# Antibody side chains against a STAS/SEC14 domain-containing protein

The target is a STAS/SEC14 domain-containing protein from Mycobacteroides abscessus.

Target sequence: MIDGIAIDCGWLIELEDADYDELLAAFELVKRMLEADVRLLIDHEGHIIGEYSKYMTDMKHGKALLKKLLASCTSYVSGTPSGTCKAGLDADAFDPSDRPYIAVAQNGNGIYITHEEKHLTQARCAKVAKHCNVTIASTADIPALLTK

Starting antibody Fv, numbered sequentially along each chain: VH: QVQLQQSDAELVKPGASVKISCKASGYTSTNINMHWVKQKPEQGLEWIGYILTWLDLTKYNEKFKGKATLTADKSSSTAYMQLNSLTSEDSAVYFCKMIGGSYWGQGTTLTVSS VL: DIVMTQSQKFMSTSLGNRVSVTCKASQNVRKSLAWFQQKPGQSPKTLIYSITVRSSGVPDRFTGSGSGTDFTLTINNVQSEDLAEYFCQQSYNGPWTFGGGTKLEIK

Predicted structure:
Amino acid sequence: MIDGIAIDCGWLIELEDADYDELLAAFELVKRMLEADVRLLIDHEGHIIGEYSKYMTDMKHGKALLKKLLASCTSYVSGTPSGTCKAGLDADAFDPSDRPYIAVAQNGNGIYITHEEKHLTQARCAKVAKHCNVTIASTADIPALLTK
Amino acid sequence: QVQLQQSDAELVKPGASVKISCKASGYTSTNINMHWVKQKPEQGLEWIGYILTWLDLTKYNEKFKGKATLTADKSSSTAYMQLNSLTSEDSAVYFCKMIGGSYWGQGTTLTVSS
Amino acid sequence: DIVMTQSQKFMSTSLGNRVSVTCKASQNVRKSLAWFQQKPGQSPKTLIYSITVRSSGVPDRFTGSGSGTDFTLTINNVQSEDLAEYFCQQSYNGPWTFGGGTKLEIK
């Protein structure tokens, strides 16, 4: 039902310490995204690519996963939230550097995937869902979201 | 403020090669993230490919594989596109465009033998 | 490849009028649809991303609409500086493709 996923850098960084089974699960998830036609969402404004390049240049596993996604299943959409969404994010003091992920999820009919605990609180998830119509979730939730 | 300055117009003979440059200034990252686009009046705009130096990733439109080679020099913040085995069909204006943002180069006109 | 078709190659109008430029995709491109403006002798400039979202600095007289395969760029209150060619572009599947363009003339 979703068209795309906005992926925070944090999960990609965590893959550097992942064991073999965790890495297999991560790459199997990419395969499932391709099969379900679910795309990595990137903003036209370049904030997300900029953040990826800042943190991923010296990585191995997260870089390899991202390379597969960017080579084969990426959609570019606006990283500018709607007026209503922006107002909600302002009221919640939502981190400015992470707002592009919310915006591409809004504009790409997608979800924001993160492992940052501050974004996964019930209160923040509810506010972002209400004002932006965007679900914030963890990678554990992706398999259920890919079921057609 | 990001600015993209492309190399000057080229007049070349069929069969030759040319290397078009695109230098970024006002950019705070050393990583180069660049699209290349071809424009001909009768064919409009065509996406050639992109380069992401931080991923060692180049992606080409299949139509341009073998024709175009994308490279970059991080130390000079310059992206390059080499065009090989030139024919009159390669006569066009070529643009670089930053991945992300609305930053386009001014264009480089290539004329293959007239 | 996804083919982007702009059936109107030329359009002519007068200052202050409303014009609509249409674009049709050969496949559903979701919301990965952009509009570009290219003035004579200049590089393309992005007007609209994601069907409806104006790029920074673009006047609100430019609006985008449509869904899936059928898209429209509407220019209200046409100004003399709107003399340009307008292209749609999809970024859903590689290779990314552009429409053939619509040249707007202003009387």

All structures and binding effects here are computed predictions, not measurements.

## CDR-H2 and CDR-L3

Step 1 swaps heavy-chain Leu55 to Ile, and predicted binding is stronger. In CDR-H2, leucine rests against the target's helical Lys63 and Lys67. Isoleucine gives up a backbone hydrogen bond to Lys67 but also reaches target Leu66 and Leu70, so its branching probably suits this hydrophobic patch better. This design becomes the baseline.

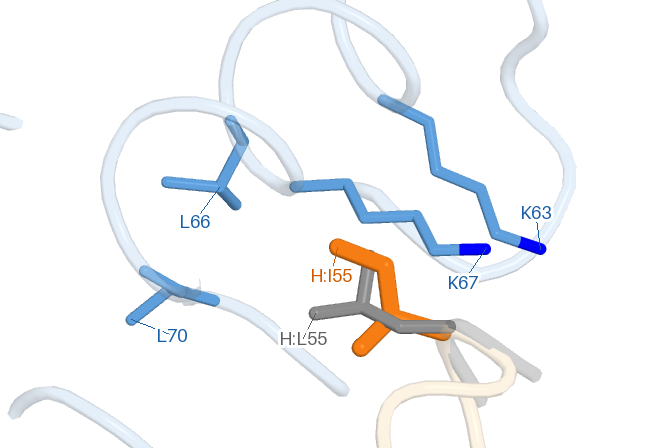
Heavy-chain Leu55 to Ile beside target Lys63, Leu66, Lys67 and Leu70, with the old side chain gray, the new one orange and target residues blue. These views use one predicted model apiece and draw its polar contacts as dashes; a bond that most other predictions lack is treated as absent in the text.

Step 2, light-chain Tyr92 to Leu, makes for an essentially unchanged binder in the model. This CDR-L3 position loses its side-chain hydrogen bond to target Arg39 and its backbone bond to target Ser75. Leucine still lies against Arg39 and bonds to it through the backbone, which may be enough. Tyr92 stays.

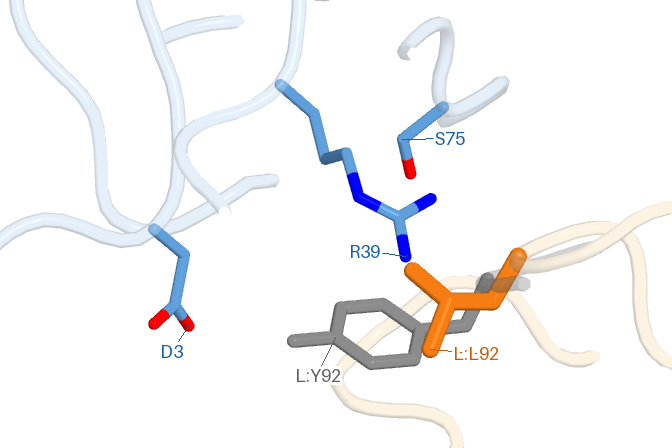
Light-chain Tyr92 to Leu, with target Asp3, Arg39 and Ser75.

In step 3, heavy-chain Ile55 to Val is predicted to disfavor complex formation. Valine regains the backbone bond to target Lys67 but loses Leu66 and Leu70. One carbon shorter, it seems unable to reach those leucines, and Ile55 remains.

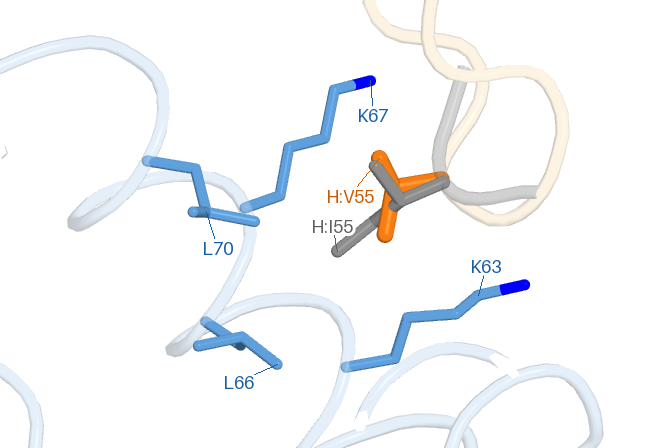
Heavy-chain Ile55 to Val, with target Lys63, Leu66, Lys67 and Leu70.

Step 4 combines heavy-chain Ile55 to Tyr with light-chain Tyr92 to Asn, and predicted binding is much weaker. The model cannot place the antibody reliably, so the new contacts are unknown. Tyrosine may crowd the target helix, or asparagine may cover target Arg39 poorly. The effects cannot be separated, and both swaps are dropped.

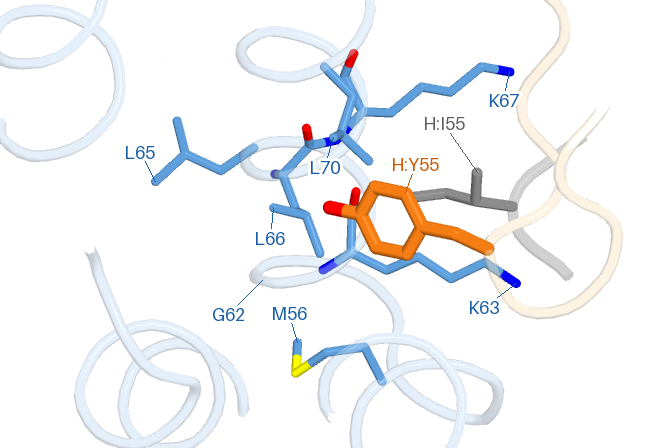
Heavy-chain Ile55 to Tyr, laid onto the earlier design's pose, near target Lys63, Leu66, Lys67 and Leu70.

Step 5, light-chain Trp96 to Ser, gives a far worse predicted binder. Tryptophan in CDR-L3 leans on Tyr76, a strand residue of the target, while the serine variant has no trustworthy docking arrangement. A small polar side chain may leave too little hydrophobic bulk here. The baseline holds.

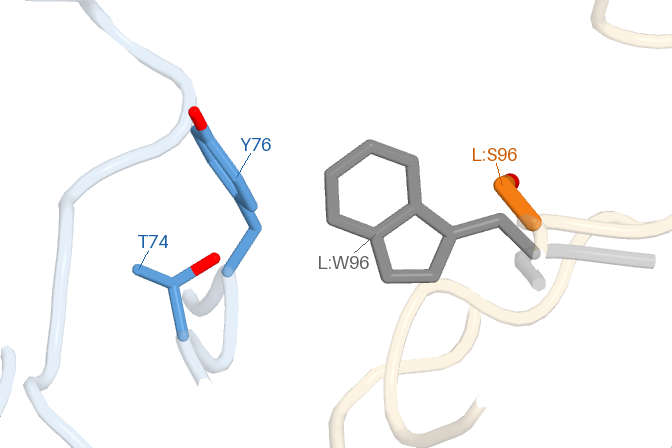
Light-chain Trp96 to Ser, with target Thr74 and Tyr76.

In step 6, heavy-chain Asp56 to Gln is expected to hinder complex formation. Glutamine keeps the backbone bond to target Lys67 and adds a hydrogen bond to target Lys63, while heavy-chain Asn31 loses one to target Ser53. Removing a negative charge near two lysines may cost more than the new bond returns. Asp56 is retained.

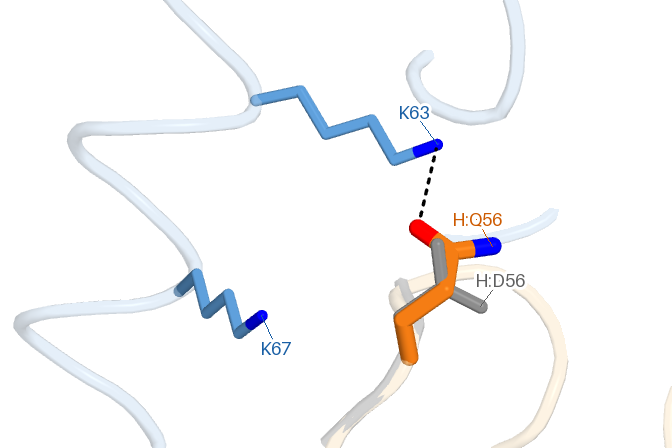
Heavy-chain Asp56 to Gln, with target Lys63 and Lys67.

## CDR-L1, CDR-L2 and the surrounding interface

Step 7 takes light-chain Ser50 to Tyr, and computed binding is much weaker. The CDR-L2 serine sits against target Ser78 and hydrogen-bonds to its backbone. Tyrosine meets target Val77 and Gly108 instead, and light-chain Ser32 and Ser91 each lose a bond to the backbone of target Tyr76. The ring probably pushes the light chain off the strand, and it is discarded.

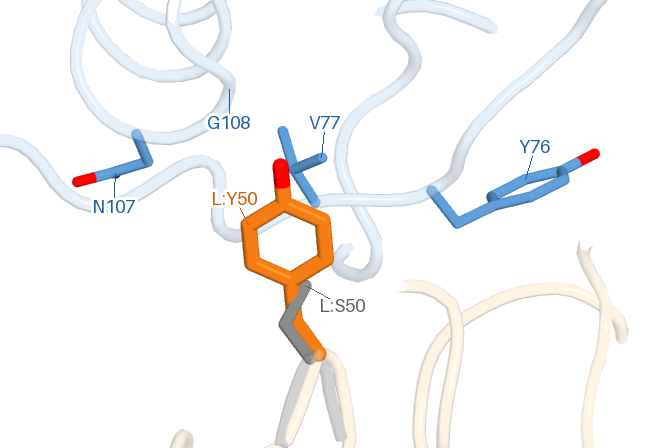
Light-chain Ser50 to Tyr, with the old binder laid onto the new pose, near target Tyr76, Val77, Asn107 and Gly108.

Step 8 pairs light-chain Arg30 to Thr with light-chain Lys31 to Ile, making a far worse binder by prediction. In the baseline's CDR-L1, Arg30 forms a salt bridge with target Asp3, and Lys31 touches target Asn107. The variant lacks both positive charges and has no dependable modeled placement, so this step cannot show which swap matters. Neither is kept.

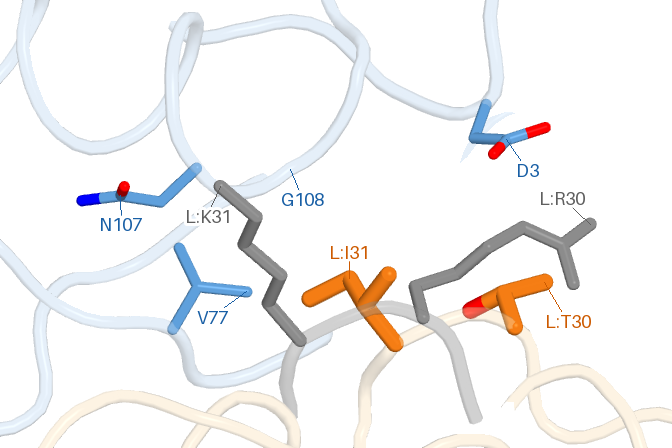
Light-chain Arg30 to Thr and Lys31 to Ile, with target Asp3, Val77, Asn107 and Gly108.

In step 9, heavy-chain Leu52 to Tyr plus light-chain Tyr49 to Phe likely leaves complex formation about as it was. Heavy-chain position 52 trades a glancing contact with target Leu70 for a hydrogen bond to target Tyr76. The light-chain framework ring at 49 still covers target His44 and Glu45 and adds Ser78. Heavy-chain Asn31 and Gly101 each lose a hydrogen bond, so gains and losses may cancel. The baseline stands.

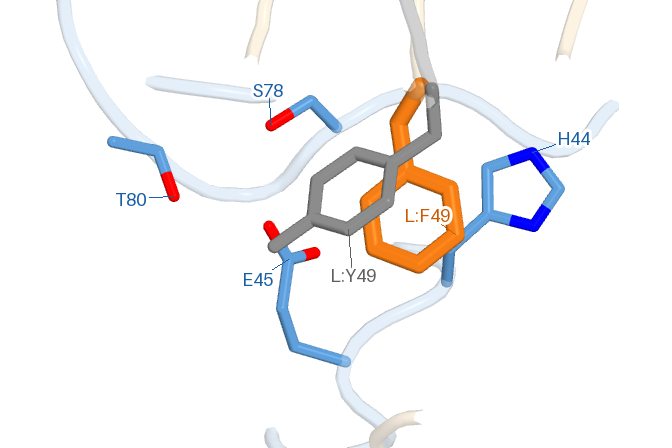
Light-chain Tyr49 to Phe, with target His44, Glu45, Ser78 and Thr80.

## CDR-H3 and the flanking loops

Step 10 swaps heavy-chain Ser102 to Asp, after which modeled binding is stronger. Neither residue makes a lasting contact with the target, so the contacts do not explain the gain. An indirect effect on CDR-H3 shape or overall charge is possible. Asp102 joins Ile55 in the baseline.

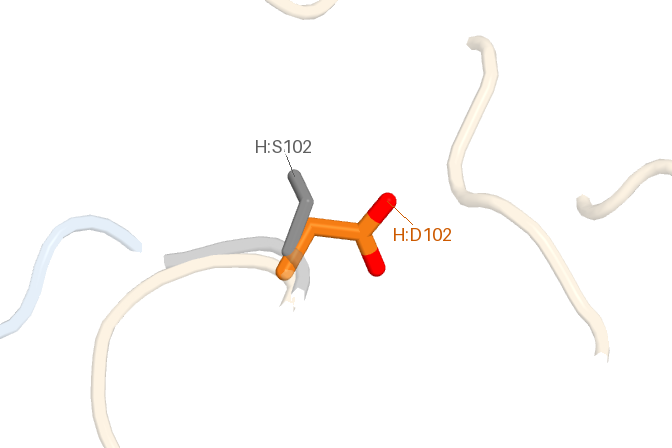
Heavy-chain Ser102 to Asp, with no target residue near enough to draw.

Step 11, heavy-chain Leu57 to Asp with light-chain Tyr49 to Thr, yields a much poorer predicted binder. Leucine spans target Lys67, Leu70 and Ala71, whereas aspartate only brushes Lys67. Threonine keeps contact with target His44, but backbone bonds to target Leu70, Ser75 and Tyr76 disappear elsewhere. A charge on the hydrophobic patch is a plausible cause, though losing the ring may contribute. Both swaps are set aside.

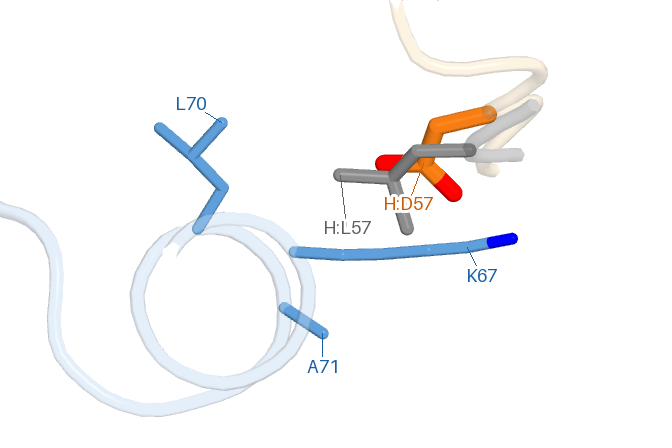
Heavy-chain Leu57 to Asp, with target Lys67, Leu70 and Ala71.

In step 12, light-chain Ser91 to Gln together with light-chain Trp96 to Leu is predicted to favor complex formation. Glutamine keeps the backbone pairing and contact with target Tyr76, though serine's side-chain bond is gone. Leucine only grazes Tyr76. Elsewhere, light-chain Tyr49 gains a hydrogen bond to target Glu45, and light-chain Asn93 settles against target Arg39.

Unlike the serine of step 5, leucine preserves hydrophobic bulk at 96, and the pair may let CDR-L3 fit more comfortably. Neither swap can be credited alone, and both enter the baseline.

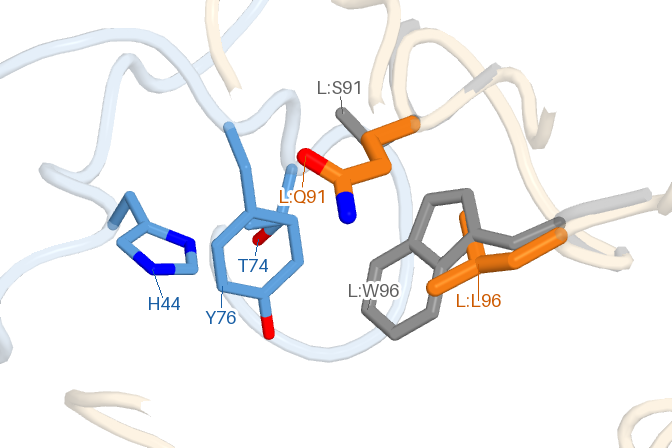
Light-chain Ser91 to Gln and Trp96 to Leu, with target His44, Thr74 and Tyr76.

Step 13 tries light-chain Arg30 to Thr alone, and predicted binding is about the same. The salt bridge to target Asp3 gives way to a faint contact, so it appears dispensable. That points to light-chain Lys31 to Ile, or the combination, in step 8, although the baseline has since changed. Arg30 stays.

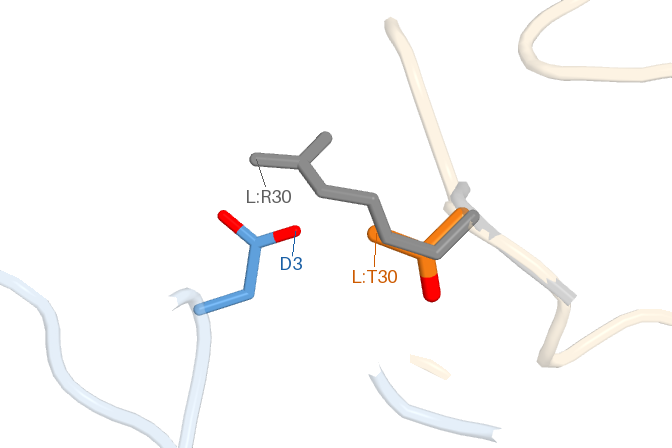
Light-chain Arg30 to Thr, with target Asp3.

Step 14, heavy-chain Gly100 to Tyr with heavy-chain Gly101 to His, makes for a far worse modeled binder. Tyrosine extends a marginal contact into broad contact with target Ile42, Gly46, Ile49 and Tyr76. Histidine, however, loses glycine's backbone pairing with target His44, and light-chain Ser32 loses its bond to Tyr76. CDR-H3 may need glycine's small size or flexibility to approach this closely. Both glycines remain.

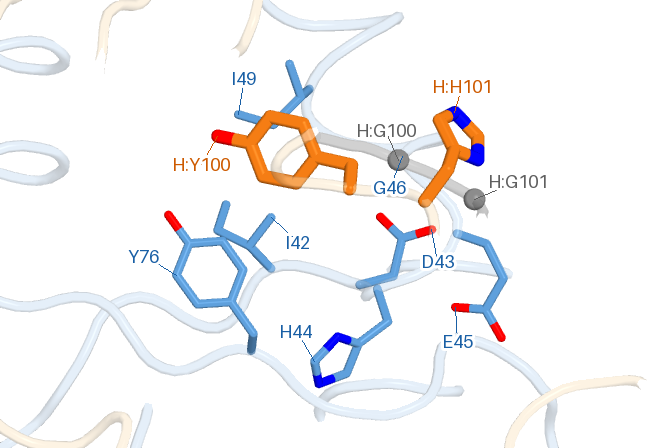
Heavy-chain Gly100 to Tyr and Gly101 to His, near target Ile42, His44, Glu45, Gly46, Ile49 and Tyr76.

## CDR-L3 along the target strands

In step 15, light-chain Tyr92 to Met is expected to disfavor complex formation. The backbone bonds to target Arg39 and Ser75 survive, but neither methionine nor neighboring light-chain Asn93 lies against Arg39. Since leucine kept that contact in step 2 at no evident cost, covering the arginine may matter more than having a ring. Tyr92 is retained.

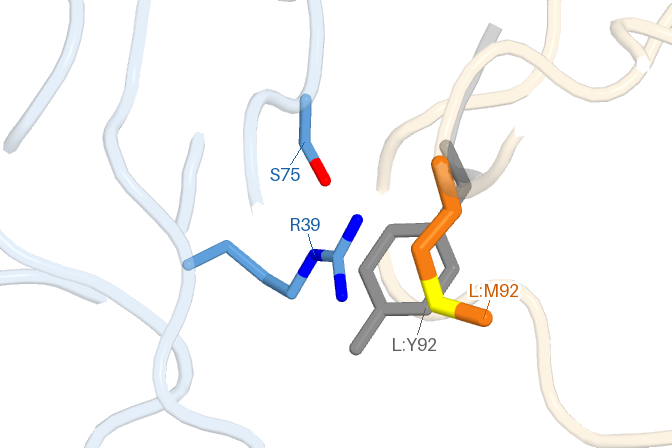
Light-chain Tyr92 to Met, with target Arg39 and Ser75.

Step 16 combines light-chain Gln91 to Leu with light-chain Tyr92 to Trp, and computed binding is essentially unchanged. Both positions keep their backbone bonds. Leucine adds contact with target His44, while tryptophan covers Arg39 and reaches target Asp3, Leu41 and Ser75. These gains may be offset as light-chain Tyr49 loses its bond to target Glu45 and light-chain Asn93 its close fit against Arg39. Neither swap is adopted.

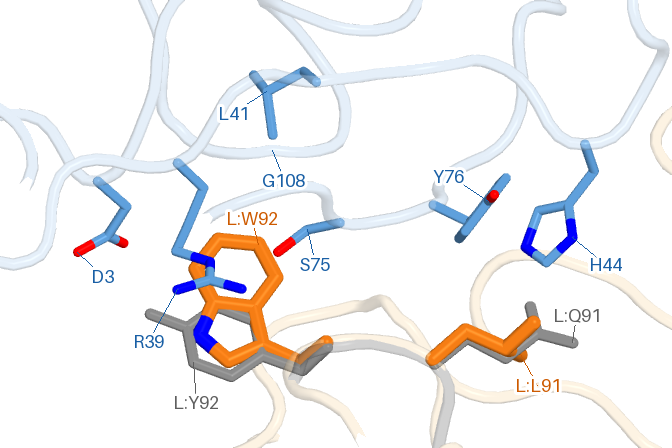
Light-chain Gln91 to Leu and Tyr92 to Trp, near target Asp3, Arg39, Leu41, His44, Ser75 and Tyr76.

## The interface as a whole

The best design comes from step 12 and carries heavy-chain Ile55 and Asp102 with light-chain Gln91 and Leu96. Its interface is modeled with confidence, and its predicted binding is far stronger than the starting antibody's.

Final sequence: VH: QVQLQQSDAELVKPGASVKISCKASGYTSTNINMHWVKQKPEQGLEWIGYILTWIDLTKYNEKFKGKATLTADKSSSTAYMQLNSLTSEDSAVYFCKMIGGDYWGQGTTLTVSS VL: DIVMTQSQKFMSTSLGNRVSVTCKASQNVRKSLAWFQQKPGQSPKTLIYSITVRSSGVPDRFTGSGSGTDFTLTINNVQSEDLAEYFCQQQYNGPLTFGGGTKLEIK

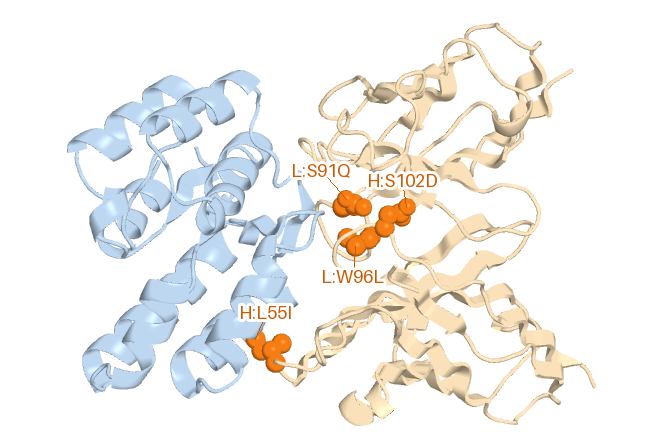
The final complex, with the target pale blue, the binder pale orange and side chains that differ from the start as orange spheres.

On the target's helical face, from Tyr52 to Ala71, the predictions favor hydrophobic side chains. Heavy-chain Trp54, Ile55 and Leu57 supply them, with isoleucine preferred over leucine or valine at 55. Heavy-chain Asp56 does better than glutamine near the target's lysines.

Along target Ser75 to Ser78, the predictions favor preserving hydrogen bonds to the backbone, with a small serine at light-chain 50 and the pairing of light-chain 91 with Tyr76. Light-chain Gln91 and Leu96 are favored together. Light-chain 92 appears to need a side chain that covers target Arg39, as tyrosine, leucine and tryptophan do. Near target His44, the models favor an aromatic light-chain 49 and glycines at heavy-chain 100 and 101, though those were varied only in pairs. Heavy-chain Asp102 helps without direct contact, while the salt bridge to target Asp3 seems optional.

The predictions argue against tyrosine at light-chain 50, serine at 96 and methionine at 92. With less certain attribution, they also discourage tyrosine at heavy-chain 55, aspartate at heavy-chain 57 and isoleucine at light-chain 31. Above all, they disfavor added bulk that costs the close backbone fit to this target.